# Substitutions in a nanobody against D,D-heptose 1,7-bisphosphate phosphatase

The surface covered by this nanobody combined a stretch of loops, neighbouring helices bearing arginines, and a hydrophobic patch. It belonged to the target, D,D-heptose 1,7-bisphosphate phosphatase from Hyphomicrobiales. All structures and outcomes were computed rather than measured, with each effect resting on a model's assessment of the interface.

Target sequence: MSATDYAGGPALFLDRDGVVVEESHYLGRAEDVVMIPGVAEAIAEVNRLHIAVVLVTNQAGIARGYYDWSGFAAVQTEISRHLAASGARLDAVFACAYHGEGHEPYRISGHAWRKPGAGMLVAAADMLGIDLRASCLIGDTVTDLQAGRRAGLGRVTLVTTGHGALHLKEHGAALATWPEATVRADAAVAIGEWLAGR

Starting nanobody: QVQLQESGGGLVQAGGSLRLSCKASGIIFSELFMTWYRQAPGKERELVALISSPGNTLTVDSVKGRFTISRDNVQNTVYLEMNNLKPEDTAVYYCNADREGELRDYWGQGTQVTVSS

Predicted structure:
Amino acid sequence: MSATDYAGGPALFLDRDGVVVEESHYLGRAEDVVMIPGVAEAIAEVNRLHIAVVLVTNQAGIARGYYDWSGFAAVQTEISRHLAASGARLDAVFACAYHGEGHEPYRISGHAWRKPGAGMLVAAADMLGIDLRASCLIGDTVTDLQAGRRAGLGRVTLVTTGHGALHLKEHGAALATWPEATVRADAAVAIGEWLAGR
Amino acid sequence: QVQLQESGGGLVQAGGSLRLSCKASGIIFSELFMTWYRQAPGKERELVALISSPGNTLTVDSVKGRFTISRDNVQNTVYLEMNNLKPEDTAVYYCNADREGELRDYWGQGTQVTVSS
């Protein structure tokens, strides 16, 4: 897929942990991957519609030394295998290893790519020609949604898998003031609703 | 009470320059993530540039190399230096502020930038 295949169109931005796979706190091994039910099939539907599917993930575990890039790659390979079994794919993967409490060379506070910064979203848009205003982000934390809002996305959705139920409890009143924000049970429901409302 | 006040807009010929300012009051400025958006007539608001509290910046591709965001924590002000302006940069420019992990954000009233051909 070349960058021009998606130019001017929307993207679906997905957090990884708690959205595509179950949250397992610093997931660094392929054998620990557990797919959230229904998400692979929902991603396949997005693929069929020629909407870019982009993973955007903070990987502070690399900064903290809990796993390295080879561990990250093994996890991503296992996720891709599960997606392919349902006819689904990710069109791009963006990961930020930087964290202010990490080890060198990853000790950078406020790196533009680290969510809630918008850097990974803007980088994806630049690479693929994405219209961010037509795009959606699905995350399980308010920092995910904040990244989407900062990037100017037309939709941000909090799912209650992963950390989402706690974040909804703590931040739901503030989130309700965002006209672009929604709350859904999981990413499969969130994707289906976004596609239906296009 | 938190207030953001934009200034520095106006009418300018294509190829010209402007510097926008956004002064914050009623909040600890050094903790803020500051963002510039713009909204052209009949269009939705779009991201232009952002700067984190420690000073890391991002500009969108359409203005990269022409626009520069910066901050002055002594003056509690964020700036947008706009060079080589084009008619398509014509918009109301808005300043936005928030803090990491807090969904409440703050908006200025906007400043008009008009670029004539």

Residues are numbered sequentially along each chain, without an antibody numbering scheme. At the start, the binder's CDR2 loop lay against target residues from Ser109 to Val122. Its CDR3 ran past the target's Gln146 to the hydrophobic patch around Leu175 and Trp178, while CDR1, CDR3 and the framework converged on the target's Arg150.

Each candidate was made from the best design so far, called the parent, and compared with it.

## F33Y

The binder's Phe33, in CDR1, rested against the target's Gly117 and Arg150. With F33Y, the binder was expected to bind more tightly, and this candidate became the parent.

Tyr33 kept the same partners, while the binder's Ser52, Asn56 and Leu58 gained contact with the target's Gly110, His111 and Ala118, respectively. The added hydroxyl showed no hydrogen bond to the target, so it may have helped indirectly by settling CDR2.

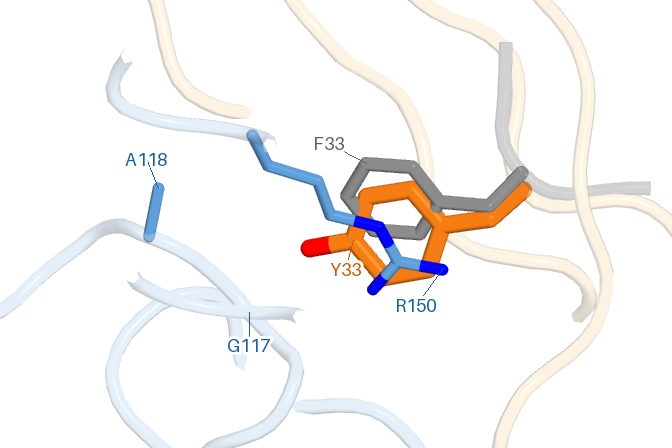
F33Y is shown near target Gly117, Ala118 and Arg150, with the old side chain gray, the new one orange and target residues blue. Dashes in these pictures mark polar contacts in a single prediction; the description keeps to bonds found in a majority of the models.

## Y33D + D98Y

The binder's Tyr33 lay against target Gly117 and Arg150, and its Asp98, in CDR3, formed a salt bridge with that arginine. Carrying Y33D + D98Y, the binder was predicted to attach far less firmly.

The model could not place it reliably. Losing both a ring and a salt bridge at Arg150 was a plausible cause, though the two effects could not be separated.

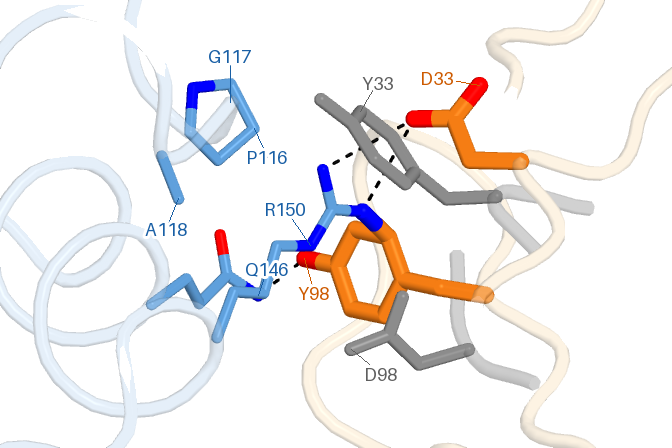
Y33D + D98Y is shown with target Pro116, Gly117, Gln146 and Arg150.

## I28T + Y33F

In CDR1, Ile28 had no consistent contact with the target, whereas Tyr33 touched target Gly117 and Arg150. The predicted effect of I28T + Y33F was a weaker interaction.

Thr28 made no lasting contact either, and Phe33 kept the tyrosine's partners. However, the binder's Asn56 and Leu58 lost the contacts that had arrived with Tyr33. That pointed toward the reversion, without excluding a contribution from I28T.

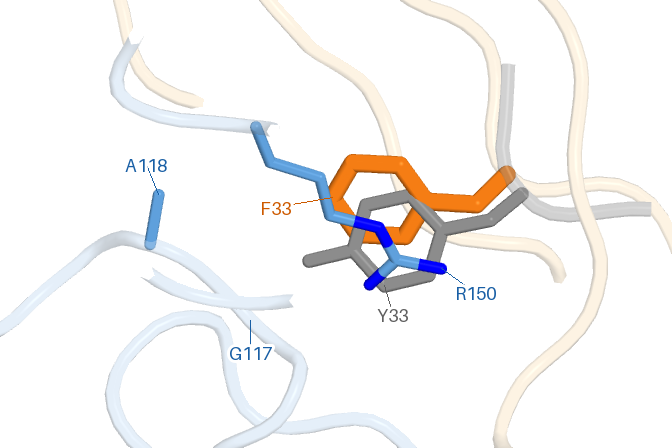
Y33F is shown beside target Gly117, Ala118 and Arg150.

## E100Q

Glu100, in CDR3, formed a salt bridge with the target's Arg114 and leaned on its Pro116. With E100Q, the binder was expected to bind less tightly.

Gln100 still touched the proline, but the salt bridge was gone, and other contacts shifted. Glutamine has nearly the shape of glutamate without its charge, so the charge probably mattered in this parent.

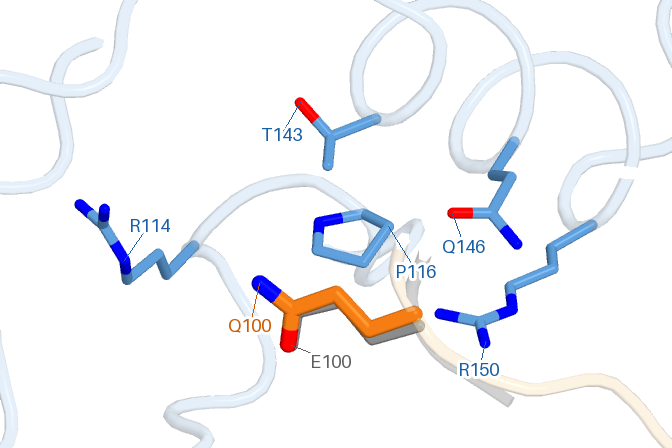
E100Q is shown with target Arg114, Pro116 and Gln146.

## E102V

Glu102, also in CDR3, used its backbone to hydrogen-bond to the target's Gln146. Carrying E102V, the binder was predicted to attach more firmly, and this candidate replaced the parent.

Val102 kept the same bond, so the contacts did not explain the gain. Valine favors extended backbones and may have steadied the loop.

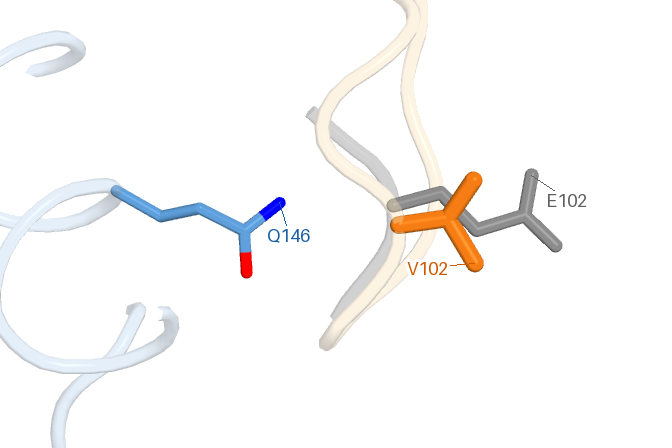
E102V is shown next to target Gln146.

## Y33F

In the parent containing Val102, Tyr33 rested against the target's Arg150. On its own, Y33F was predicted to weaken the interaction greatly.

Phe33 touched Arg150 and also target Gly117, so no lost contact accounted for the drop. Still, this candidate isolated the hydroxyl and agreed with the earlier preference for tyrosine. A polar ring tip may suit the surroundings of an arginine.

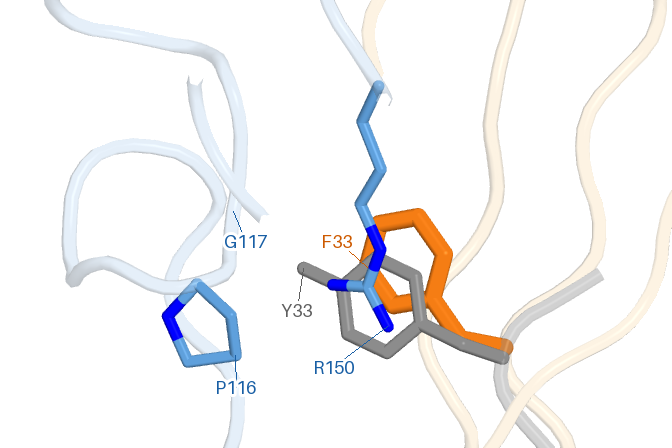
Y33F is shown with target Pro116, Gly117 and Arg150.

## Y33M + L103F

The binder's Tyr33 contacted target Arg150, while Leu103 of CDR3 nestled among target Val142, Gln146, Ala174, Leu175 and Trp178. With Y33M + L103F, the binder was expected to bind far less tightly.

No dependable arrangement of the complex emerged. Methionine lacks tyrosine's flat ring, and phenylalanine may have crowded the leucine's site, but either substitution could have been responsible.

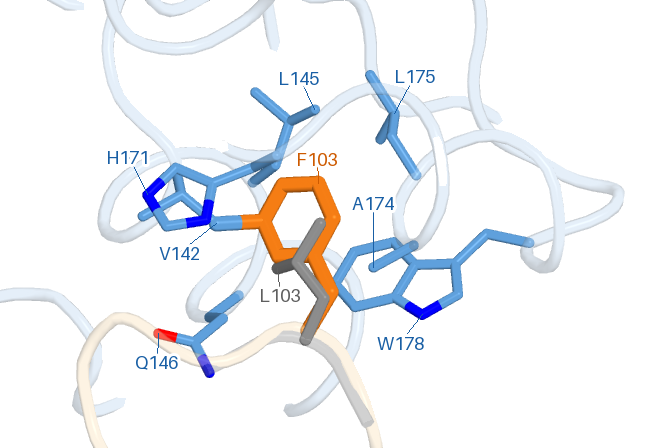
L103F is shown among target Val142, Gln146, Ala174, Leu175 and Trp178.

## D98Q

The binder's Asp98 paired its negative charge with the target's Arg150. Carrying D98Q, the binder was predicted to attach much less firmly.

Its position on the target became uncertain. Glutamine is both neutral and longer than aspartate, so charge, reach or both could have mattered.

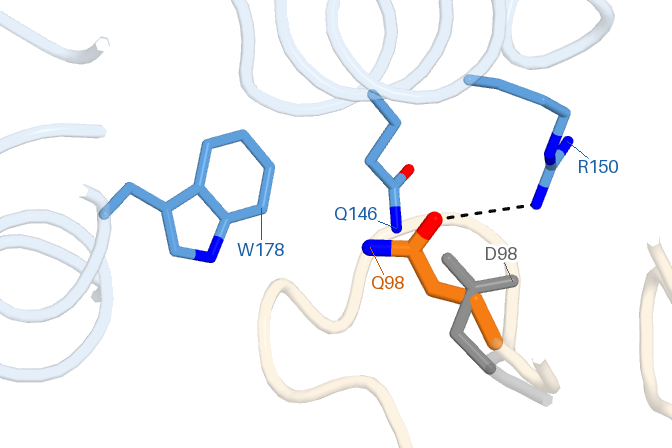
D98Q is shown near target Gln146, Arg150 and Trp178.

## S52T + R99K

Ser52, in CDR2, touched the target's Gly110 and hydrogen-bonded to its backbone. Arg99, in CDR3, bonded through its own backbone to target Gln146. The modelled effect of S52T + R99K was a much stronger interaction, and this candidate became the parent.

Both new residues preserved those contacts. Elsewhere in the binder, Tyr33 reached target Pro116, Thr35 gained a hydrogen bond to Arg150, and Tyr37 settled against the same arginine. These conservative changes may have seated the binder more snugly, though neither could be credited alone.

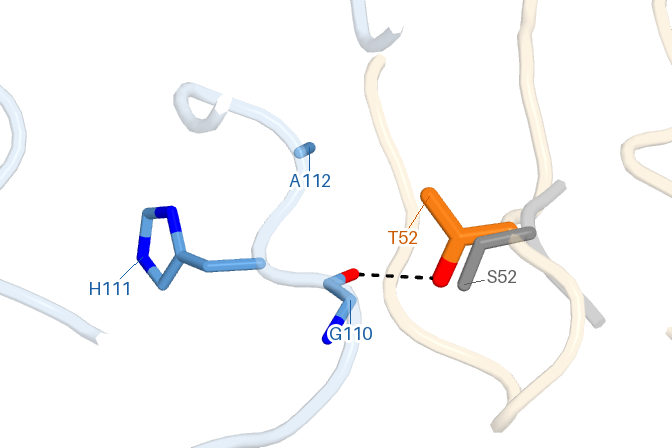
S52T is shown beside target Gly110, His111 and Ala112.

## T52Q

The binder's Thr52 sat against target Gly110, hydrogen-bonded to its backbone. With T52Q, the binder was expected to bind far less tightly.

Gln52 only grazed the glycine. The binder's framework gained contacts, but its Tyr33 lost target Pro116 and its Thr35 lost the bond to Arg150. The longer side chain probably fitted poorly so close to the target loop and shifted the binder.

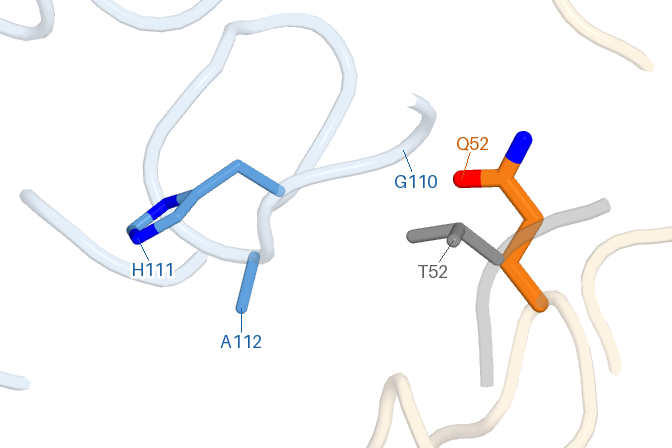
T52Q is shown with target Gly110, His111 and Ala112.

## N56D

Asn56, in CDR2, hydrogen-bonded to the backbone of target Ser109 and Gly110 and touched Gly110 and His111. Carrying N56D, the binder was predicted to attach with about equal firmness, and the parent was kept.

Asp56 stayed against His111 but bonded to the backbone of Ala112 instead. The binder's Thr52 also reached Ala112, while its Tyr37 and Leu50 each gave up some contact. Aspartate, similar in shape to asparagine, apparently found a comparable way to hold the loop.

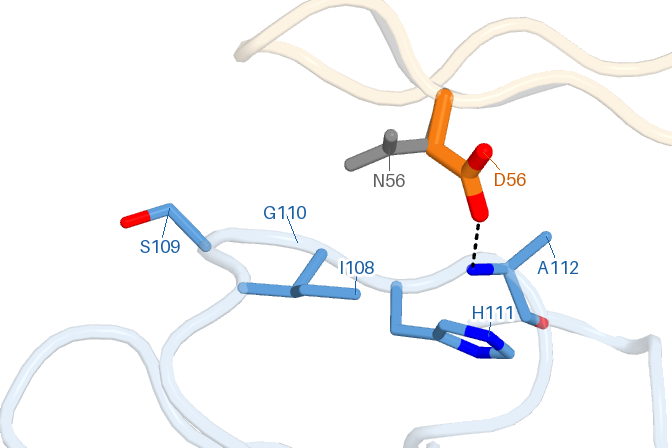
N56D is shown along the target loop from Ile108 to Ala112.

## T52N

The parent's Thr52 offered both close contact and a hydrogen bond to target Gly110. T52N was predicted to weaken the interaction greatly.

Asn52 retained the bond but lost the close fit. As with glutamine, the binder's Tyr33 left target Pro116 and its Thr35 released Arg150. A hydrogen bond alone seemed insufficient here, and the compact shape of serine or threonine probably mattered too.

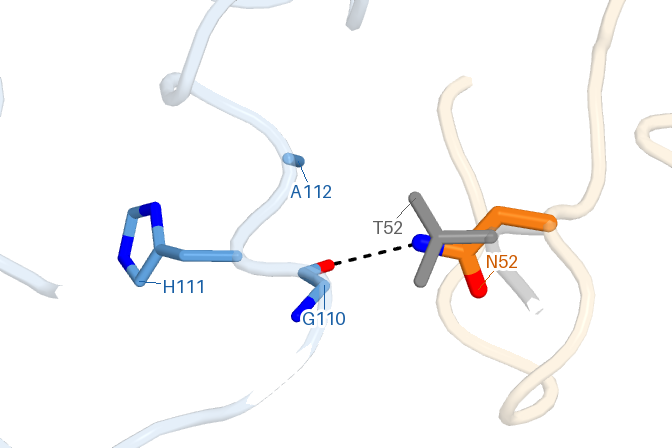
T52N is shown near target Gly110, His111 and Ala112.

## L50N

Leu50, in CDR2, lay against the target's Gly117 and Arg150. With L50N, the binder was expected to bind less tightly.

Asn50 merely brushed the arginine, and the binder's Thr35 bond and Tyr37 packing with that residue disappeared. Leucine's nonpolar bulk had likely helped hold the long arginine side chain in place.

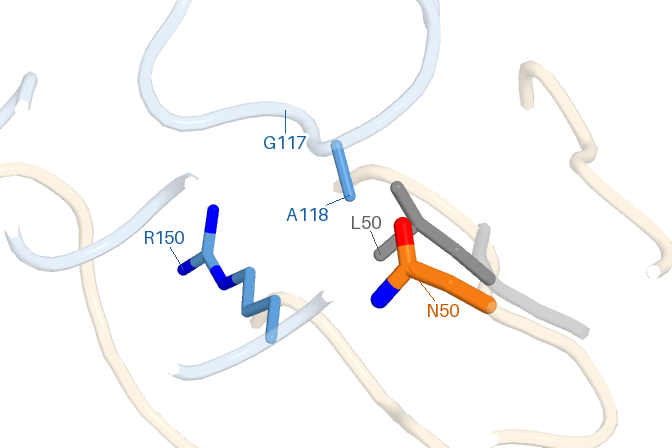
L50N is shown with target Gly117, Ala118 and Arg150.

## T57Y

Thr57, in CDR2, made only glancing contact with the target's Ala112. Carrying T57Y, the binder was predicted to attach about as firmly, so the parent remained.

Tyr57 was equally marginal, while the binder's Leu58 exchanged target Ala118 and Gly119 for Ala112. The side chain at position 57 probably pointed mostly away from the target, where extra bulk added little.

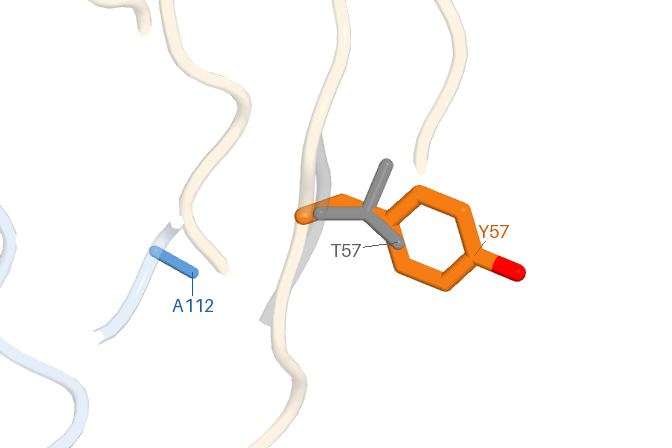
T57Y is shown next to target Ala112.

## L58F + G101K

Leu58 of CDR2 covered target Ala118, Gly119 and Val122, and Gly101 of CDR3 made a backbone hydrogen bond to target Gln146. The predicted effect of L58F + G101K was a much weaker interaction.

Phe58 traded Ala118 for target Trp113, while Lys101 kept the backbone bond and reached target Thr143. Despite these and other new contacts, the binder's Thr35 and Tyr37 loosened their hold on Arg150, and its Leu50 left Gly117. Added bulk at either position may have displaced the binder.

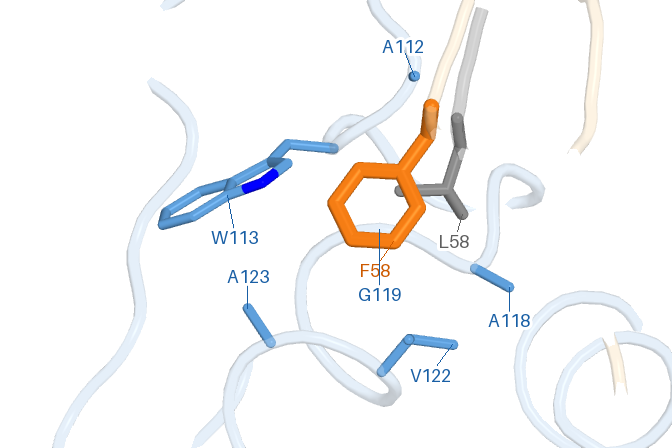
L58F is shown with target Trp113, Ala118, Gly119 and Val122.

## N56T

The binder's Asn56 held the backbone of target Ser109 and Gly110 and lay against Gly110 and His111. With N56T, the binder was expected to bind far less tightly.

Thr56 kept the Gly110 bond and touched His111 and Ala112, but lost Ser109. The binder's Thr35 also released Arg150, and its Leu50 left Gly117. Aspartate had given up the Ser109 bond without a predicted penalty, so threonine's shorter, early-branching shape was the likelier problem.

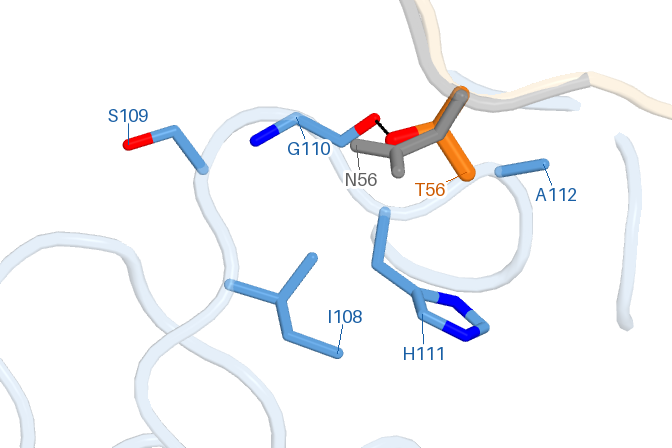
N56T is shown with target Ser109, Gly110, His111 and Ala112.

## D98E

The parent's Asp98 formed a salt bridge with the target's Arg150. Carrying D98E, the binder was predicted to attach much less firmly.

Glu98 preserved the bridge and even gained a hydrogen bond and contact with target Gln146. Yet the binder lost the Thr35 bond and Tyr37 packing at Arg150, along with the Leu50 contact at Gly117. With the charge unchanged, the extra methylene probably disturbed the arrangement around the arginine.

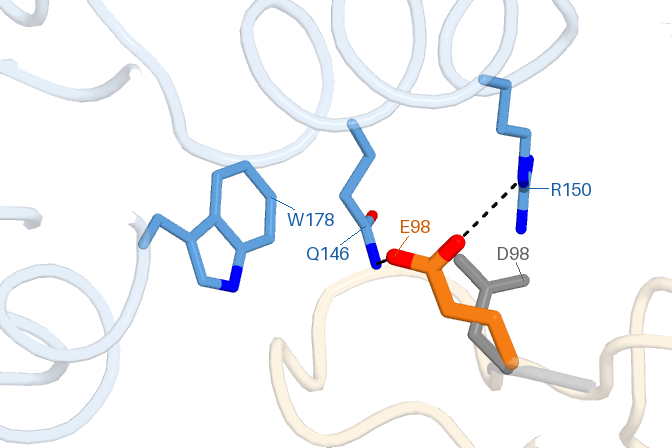
D98E is shown with target Gln146, Arg150 and Trp178.

## The resulting design

The best design carried F33Y + S52T + R99K + E102V. It was predicted to bind far more tightly than the starting nanobody, with a confidently modelled interface.

Its sequence: QVQLQESGGGLVQAGGSLRLSCKASGIIFSELYMTWYRQAPGKERELVALITSPGNTLTVDSVKGRFTISRDNVQNTVYLEMNNLKPEDTAVYYCNADKEGVLRDYWGQGTQVTVSS

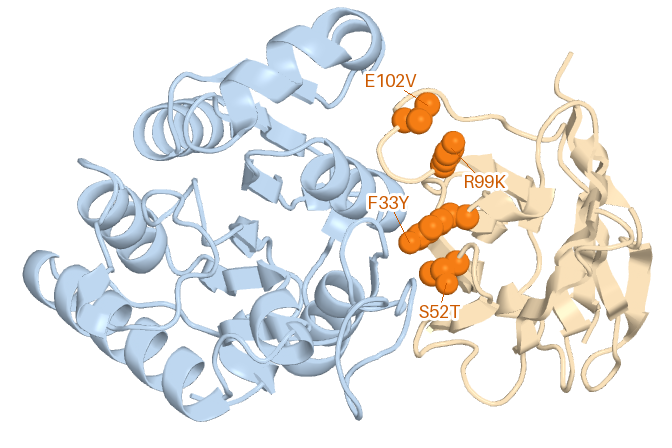
The whole complex is shown with the target pale blue, the binder pale orange and the side chains that differ from the start as orange spheres.

## What this target wants from a binder

The predictions favored a close fit around the target's Arg150: a tyrosine at binder position 33, nonpolar leucine at 50, a short acidic aspartate at 98, and support from Thr35 and Tyr37. Every candidate that lost the Thr35 hydrogen bond had weaker predicted binding, even when it gained contacts elsewhere.

Along the target loop around Gly110, they favored a compact hydroxyl-bearing residue at binder position 52 and asparagine or aspartate at 56. Position 57 tolerated a large ring without benefit.

In CDR3, Lys99, Gly101 and Val102 held the target's Gln146 through their backbones, and valine was preferred to glutamate at 102. Glutamate was preferred to glutamine at 100, although its salt bridge was absent from the final model. The binder's Leu58 and Leu103 covered hydrophobic patches and were replaced only in paired substitutions, while its Asp105 bridged to target Arg149 and was never varied.

The predictions argued against removing the hydroxyl at 33, placing amides at 50 or 52, using threonine at 56, and lengthening the side chain at 98, even with its charge preserved.